The starting design was an antibody Fv directed at a HicB family protein from Halomonas. The model could not place it on the target with confidence, so it began without a defined interface. None of the binders described here was made or assayed; all structures and effects on binding are predictions.

Target sequence: MDIDFGGTVEGSDKVLTRFQMNEDTEEGLFQCIEIDVWVPDIDSLSERQRHTKQEALEMLRRAVTTLEQDLGE

Starting design: VH: QVQLQQSGTELVMPGASVKMSCKASGYTFTKYDMHWVKQRPGQGLEWIGSIYPRYGKTSHNEKFKGKATLTVDESSSTAYMQLSSLTSEDSAVYFCSRNYGISRAMEYWGQGTSVTVSS VL: DIVLTQSPAILSVSPGERVSFSCRASQNIILFIHWYQQRTNESPRLIIKYSNSLESGIPSRFSGSGSGTDFTLSINSVESEDIADYYCQQEFTRSLTFGGGTKLELK

Predicted complex (target, then binder):
């Protein structure tokens, strides 16, 4: 699980961040999730990481709901 | 300290193939994509493709599908690019580069391999 | 593919002047653009990520701005060591592309 920080948009108090999770299947095939989210532009690295995890989690929850509805689950 | 050491200058005939290498050190080779970039004399940079060493997963600029073949040898931490059916348009310097963390910004670059295709 | 158009092709300036490099994307790429410097006979060097994040070790006279489709690299007081070609590159898609480059030269 990795997090990286990107740039900002003029007039915004947000910074673009990336959450990534990579995994292998049992057969050694690569799979990944990449999520780009906006978090508060604050100086604390630990707070940026915490916000990134929170925003990624909320986006994943919306994705789960969407997929379950689409698959009739 | 991350280093990318590329193989030496190639002088080749039209229609032949060439295989060049990029030996990586100073980082976990299987954790980062390796990119290949073309630069013709006096011209700009052109992305050829990338390979994720752990799985050999490749992405290519459509222009270079069938032209460039990307492979790796994990045991030697070396990436390879083979160019086939060479023409004068393939005469260029070819760079390998490694991405920055999980982004696709190219933080580390090899010194380049010069390929000259002559008749 | 996303086309990046850099302009002008050549910038001629005197030492100490402010200079700006333009990169325009054929579609909205948000902030997914990076800038590189390449001096004669050298490999490219990453200087800015994500439009405006300055890389470690790069002089503070370099800055980047823009979002969406229009991006700018600026040097607020050009020094002779800044003479190089400058390229933008996008990662909005996995099919990466570079701009055509802008050559910075001294008058």
């Amino acid at each position: 699980m990795d997090i990286d920080f990107g740039g900002t948009v003029e007039g915004s108090d947000k910074v673009l961040t990336r959450f990534q999770m990579n995994e292998d299947t049992e057969e050694g095939l690569f799979q990944c999730i990449e999520i780009d989210v906006w978090v508060p532009d604050i100086d604390s690295l630990s707070e940026r990481q915490r916000h990134t995890k929170q925003e990624a989690l909320e986006m994943l929850r919306r994705a789960v709901t969407t997929l379950e509805q689409d698959l009739g689950e | 300290q991350v280093q990318l050491q590329q193989s030496g200058t190639e002088l080749v005939m039209p229609g032949a193939s060439v295989k060049m290498s990029c030996k990586a050190s100073g980082y976990t080779f299987t954790k980062y994509d390796m990119h290949w970039v073309k630069q013709r004399p006096g011209q700009g940079l052109e992305w050829i493709g990338s390979i994720y060493p752990r799985y050999g997963k490749t992405s290519h600029n459509e222009k270079f599908k069938g032209k460039a073949t990307l492979t790796v040898d994990e045991s030697s931490s070396t990436a390879y690019m083979q160019l086939s059916s060479l023409t004068s348009e393939d005469s260029a310097v070819y760079f390998c580069s490694r991405n920055y963390g999980i982004s696709r910004a190219m933080e580390y670059w090899g010194q380049g391999t010069s390929v000259t295709v002559s008749s | 593919d996303i086309v990046l158009t850099q302009s002008p092709a050549i910038l001629s300036v005197s030492p100490g002047e402010r200079v700006s490099f333009s990169c325009r994307a054929s579609q909205n790429i948000i902030l997914f653009i990076h800038w590189y410097q390449q001096r004669t006979n050298e490999s490219p060097r990453l200087i800015i990520k994500y439009s405006n994040s300055l890389e470690s070790g790069i002089p503070s006279r370099f800055s980047g701005s823009g979002s969406g489709t229009d991006f700018t690299l600026s040097i607020n007081s050009v020094e002779s060591e800044d003479i190089a070609d400058y390229y933008c590159q996008q990662e909005f898609t996995r099919s990466l592309t570079f701009g055509g480059g802008t050559k910075l030269e001294l008058k």

Binder residues are marked HC (heavy chain) or LC (light chain), and numbering is sequential along each chain.

## Variant 1

HC Y55F in CDR-H2 and HC I102E in CDR-H3 were together predicted to impair binding relative to the start. The first removed a hydroxyl, and the second replaced a hydrophobic side chain with an acid. Neither design had a reliable pose, so contacts could not explain the result.

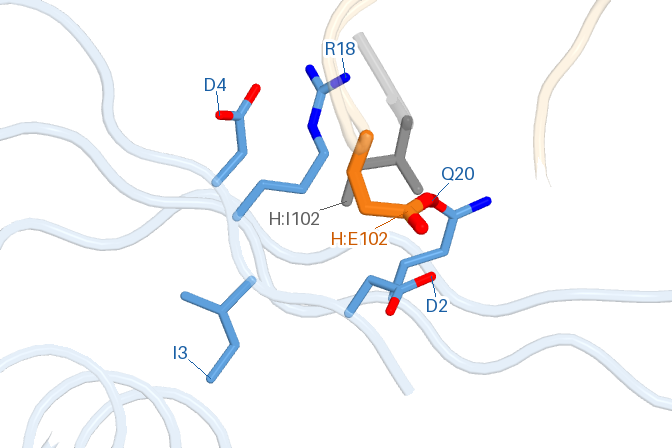
HC I102E near target D2, I3, D4, R18 and Q20, with the old side chain gray, the new one orange and the target blue. Only one of the repeated predictions is pictured each time, with dashes for its possible hydrogen bonds; the text counts only contacts that most of the models share.

## Variant 2

The calculation disfavored LC L31Y with F32P. Proline removed an aromatic ring and may have constrained the CDR-L1 backbone, but the binding mode remained unresolved.

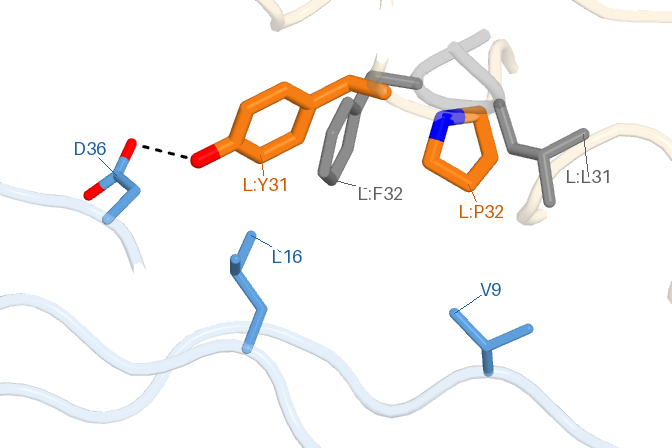
LC L31Y and F32P near target V9, L16 and D36, with the old binder overlaid on the new pose.

## Variant 3

With HC Y55L and LC L31F and F32L, the Fv was less likely to bind than the start, by the model. These exchanges between aromatic residues and leucine gave no dependable placement on the target.

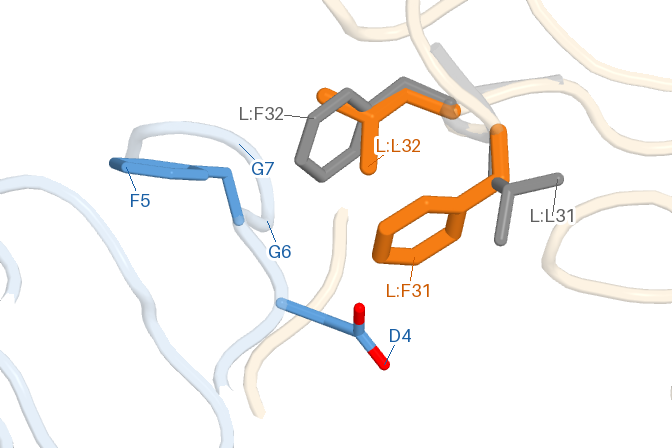
LC L31F and F32L near target D4 to G7, with the old binder overlaid on the new pose.

## Variant 4

HC Y55A, I102M, S103F and R104E were disfavored as a set. They removed a ring from CDR-H2 and added bulk and reversed a charge in CDR-H3. No interface was clear enough to interpret.

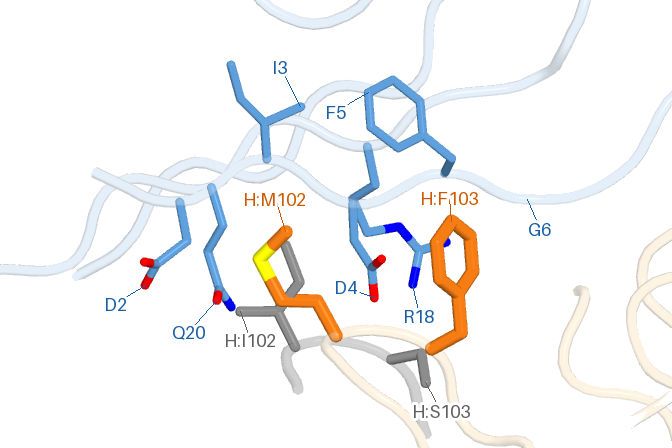
HC I102M and S103F beside target D2 to G6, R18 and Q20.

## Variant 5

Combining LC F32L, Y50L and S53W was predicted to impair binding. Aromatic residues in CDR-L1 and CDR-L2 became leucines, and a small serine became a bulky tryptophan. The pose stayed uncertain.

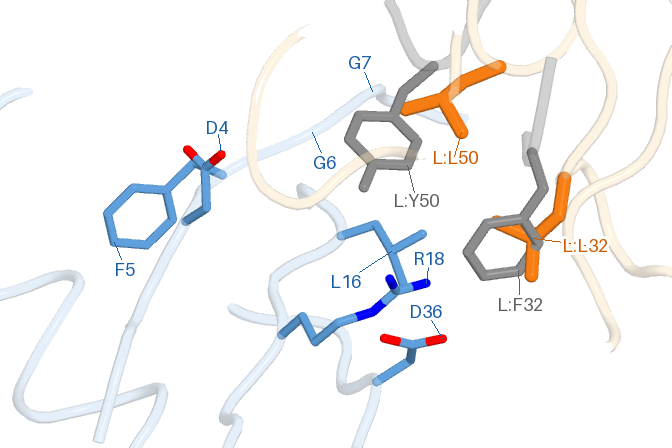
LC Y50L and F32L beside target D4 to G7, L16, R18 and D36.

## Variant 6

LC K49I in the framework and LC N52S in CDR-L2 were disfavored by the calculation. They removed a positive charge and shortened a polar side chain, with no trustworthy contacts to account for the effect. The starting design remained the current lead.

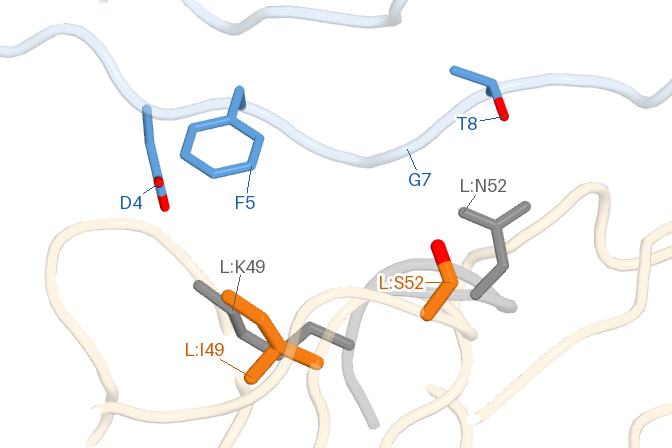
LC N52S and K49I near target D4, F5, G7 and T8.

## Variant 7

HC Y52K and K57H, both in CDR-H2, were predicted to improve binding. The Fv now had a well-defined pose, in which both new residues lay against target F30. Lysine's methylene chain and histidine's ring can each pack against a phenyl group, although their contributions were not separated. This variant became the current lead.

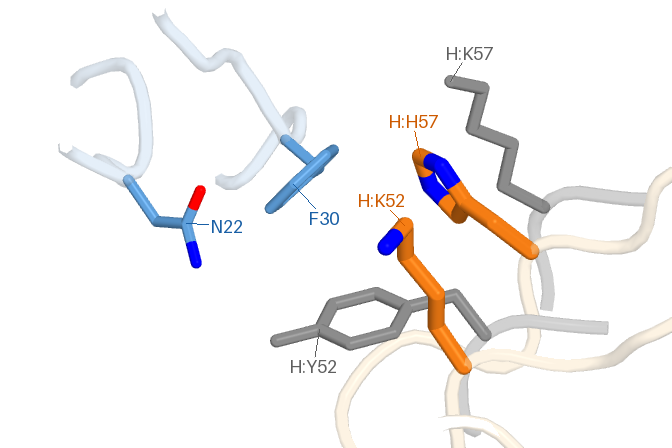
HC Y52K and K57H with target N22 and F30.

## Variant 8

HC H57F and I102Y with LC Y50N and S53G were strongly disfavored, and the pose became uncertain again. In the current lead, HC I102 nestled among target D2, I3, D4, R18 and Q20, and HC H57 met F30. LC Y50 covered target F5 and G6, while LC S53 grazed G6. Disturbing both chains' contacts at once may have cost the Fv its placement.

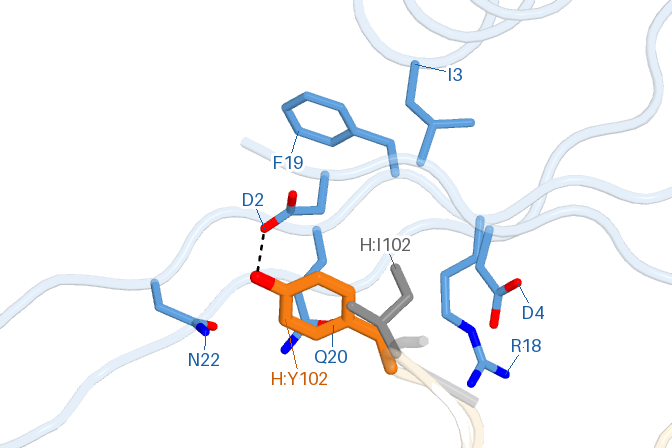
HC I102Y among target D2 to D4, R18 to Q20 and N22.

## Variant 9

The calculation favored HC G101K with LC F32Y and S53Q, and all three were carried forward. HC K101 rested against target D4, which glycine had scarcely reached, bringing a basic side chain to an acid. LC Y32 kept the ring's packing against target L16 and D36 and added a hydrogen bond to D36, as its hydroxyl allows. The longer LC Q53 lay along target G6 and G7. Any of these gains could have contributed.

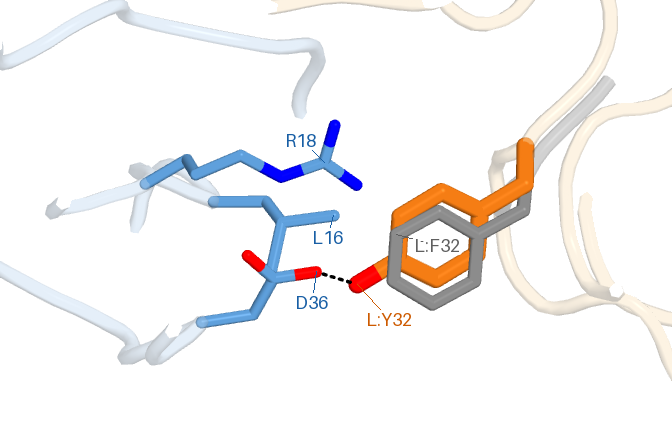
LC F32Y with target L16, R18 and D36.

## Variant 10

HC S103Y with LC Y32L left predicted binding essentially unchanged, and the current lead was retained. Where serine had only brushed the target, HC Y103 packed against it and hydrogen-bonded to the backbone of D4, G6 and R18. LC L32 kept target L16 but lost both the packing and the hydrogen bond with D36. Gains on the heavy chain may have offset losses on the light chain.

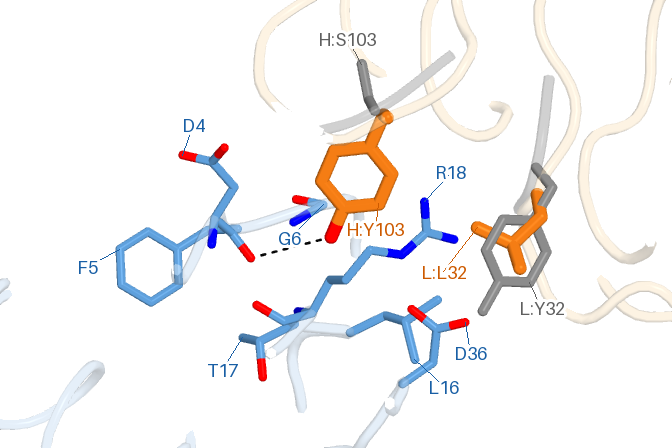
HC S103Y and LC Y32L with target D4 to G6, L16 to R18 and D36.

## Variant 11

A variant carrying HC Y55S and S103H with LC N52S and E55L was more likely to bind, by the model, and became the current lead. HC H103 packed against target D4 and R18 and hydrogen-bonded to D4 and the F5 backbone. HC K101 gained a salt bridge to target D4, and LC K49 a hydrogen bond to the target G6 backbone.

These gains apparently outweighed the losses. HC S55 gave up most of tyrosine's contact with target D24 and F30, and LC S52 lost a hydrogen bond to the target T8 backbone. LC position 55 made no lasting contact before or after.

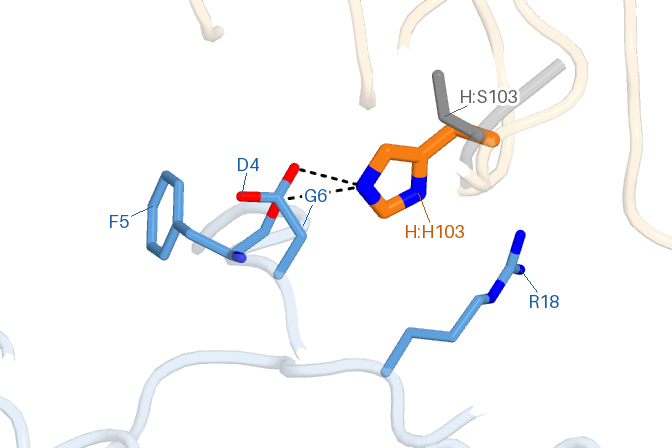
HC S103H with target D4, F5, G6 and R18.

## Variant 12

HC K52F with LC Y50S was predicted to impair binding severely, leaving no reliable pose. HC K52 had rested on target F30, while LC Y50 had covered target G6, G7 and L16 and hydrogen-bonded to R18. Glycines leave a strand's backbone open to a flat ring, and serine was probably too small for that role. The HC mutation may also have contributed.

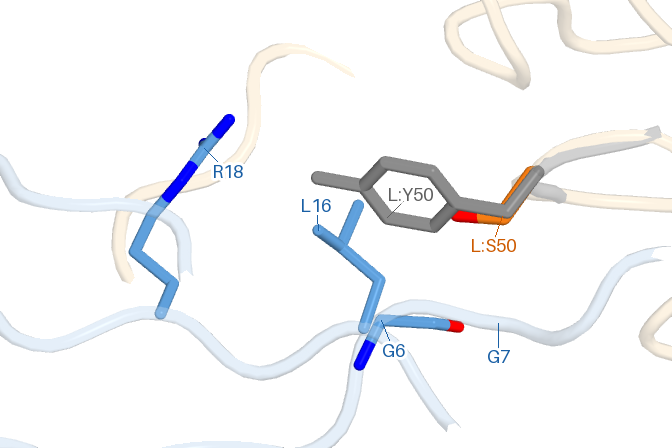
LC Y50S near target G6, G7, L16 and R18, with the variant overlaid on the earlier design's pose.

## Variant 13

HC R54I, H57L and Y100N with LC K49R were disfavored. HC I54 lost arginine's salt bridge to target D24, whereas HC L57 still met F30 and HC N100 gave up only a marginal contact with D4. LC R49 traded a hydrogen bond to the target G6 backbone for one to the F5 backbone and a salt bridge to D4. Nearby, LC Q53 shifted from target G7 and T8 to G6. The new interactions seemingly did not repay those lost.

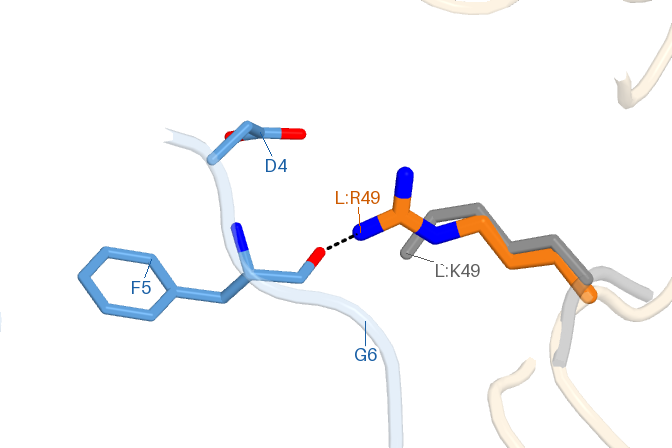
LC K49R with target D4, F5 and G6.

## Variant 14

HC S55W with LC L31I was predicted to improve binding, and both mutations entered the current lead. Serine had hardly reached the target, but HC W55 spread over N22, D24 and F30 and hydrogen-bonded to D24. An indole, with its broad face and NH donor, plausibly suits this mixed aromatic and polar patch. LC I31 kept leucine's contacts with target G7, T8, V9, L16 and W38, while the adjacent LC I30 gained packing against W38.

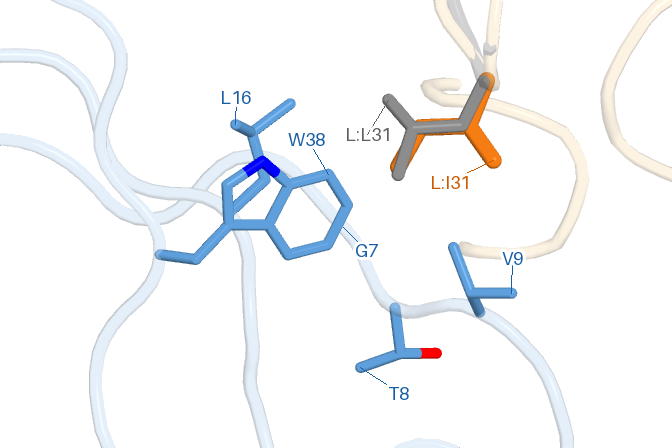
LC L31I with target G7, T8, V9, L16 and W38.

## Variant 15

By the model, LC I30V, Y50N and S52K made the Fv far less likely to bind. The shorter LC V30 nearly lost contact with target W38. LC N50 hydrogen-bonded to the target G6 backbone but no longer reached G7, L16 or R18, and HC H103 and LC K49 lost their bonds to the target backbone. New hydrogen bonds, including one from LC K52 to target T8, apparently could not compensate.

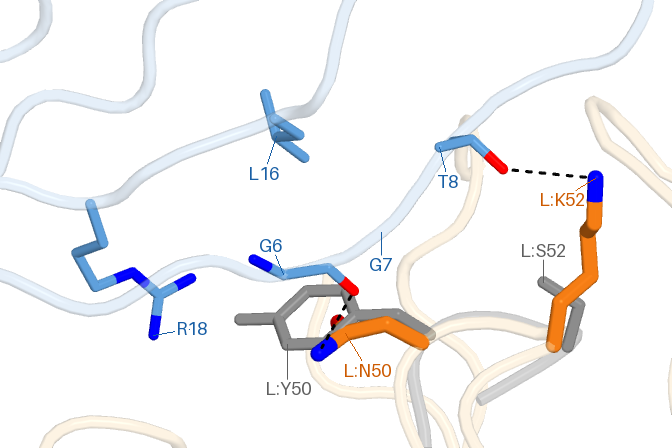
LC Y50N and S52K with target G6, G7, T8, L16 and R18.

## Variant 16

The calculation strongly disfavored HC H103R with LC Q53S and R94K. HC R103 formed a salt bridge to target D4, but lost histidine's bond to the F5 backbone and brought positive charge close to R18. LC S53 exchanged contacts with target F5, G7 and T8 for a bond to the G6 backbone. In CDR-L3, LC K94 lost the salt bridge to target E34 despite keeping its charge. Repulsion and shortened reach may both have mattered.

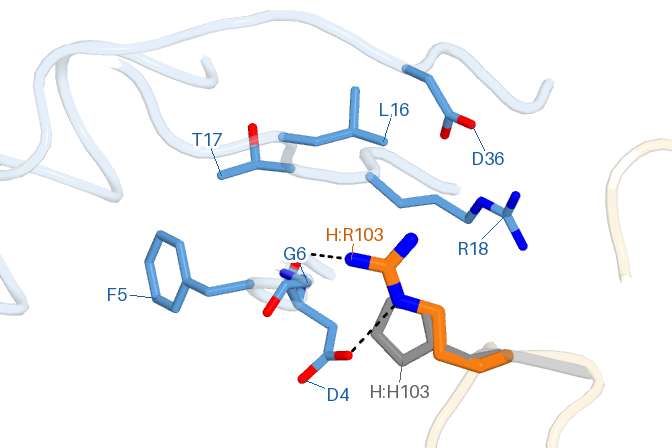
HC H103R with target D4 to G6, L16 to R18 and D36.

## Variant 17

HC W55S with I102F was predicted to impair binding. HC S55 still met target F30 but lost N22 and D24, consistent with a role for tryptophan in variant 14. HC F102 contacted the same residues as isoleucine, yet its backbone no longer hydrogen-bonded to target R18, perhaps because the ring shifted the loop. Neither mutation was kept.

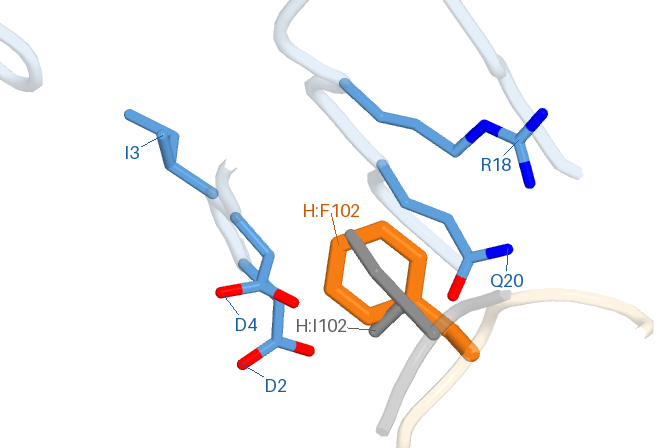
HC I102F with target D2, I3, D4, R18 and Q20.

## The final design

Variant 14 was the best design overall and was far more likely to bind than the start, by the model. It carried HC Y52K, Y55W, K57H, G101K and S103H with LC L31I, F32Y, N52S, S53Q and E55L, and its interface was predicted with confidence.

Final design: VH: QVQLQQSGTELVMPGASVKMSCKASGYTFTKYDMHWVKQRPGQGLEWIGSIKPRWGHTSHNEKFKGKATLTVDESSSTAYMQLSSLTSEDSAVYFCSRNYKIHRAMEYWGQGTSVTVSS VL: DIVLTQSPAILSVSPGERVSFSCRASQNIIIYIHWYQQRTNESPRLIIKYSSQLLSGIPSRFSGSGSGTDFTLSINSVESEDIADYYCQQEFTRSLTFGGGTKLELK

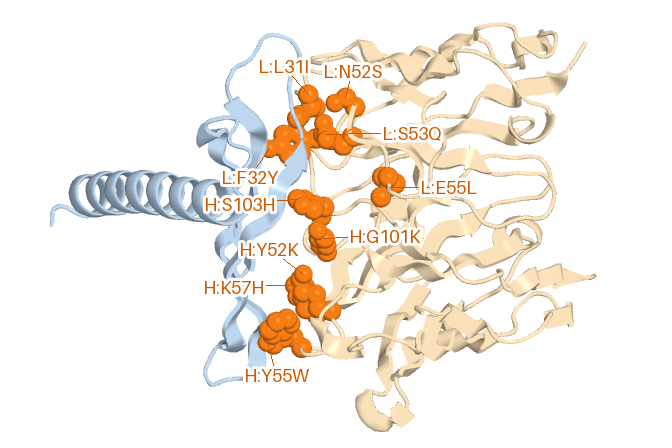
The final complex, with the target pale blue, the binder pale orange and the side chains that differ from the start as orange spheres.

## What the target wants from a binder

The predictions favored a binder that covered the target's strands with rings and branched hydrophobic side chains while pairing with their exposed charges. Because mutations always came in groups, preferences at single positions are inferences.

On the heavy chain, the model favored HC K52, W55 and H57 around target F30, with HC R54 and W55 engaging D24. In CDR-H3, it favored a basic HC K101 beside target D4, a branched HC I102 spanning D2 to D4, R18 and Q20, and a hydrogen-bonding HC H103 between D4 and R18.

On the light chain, aliphatic LC I30 and I31 covered target W38, and LC Y32 and Y50 combined packing against L16 with hydrogen bonds to D36 and R18, respectively. The long, polar LC K49 and Q53 reached the target G6 backbone and T8. LC E91 paired with target R18, and LC R94 and HC R104 with target E34, although HC R104 also lay near the like-charged R18.

The predictions argued against replacing the ring of LC Y50, substituting HC I102, or giving up the salt bridges of HC R54 and LC R94. They also cautioned against arginine at HC 103, where a charge that complements target D4 must also sit beside target R18.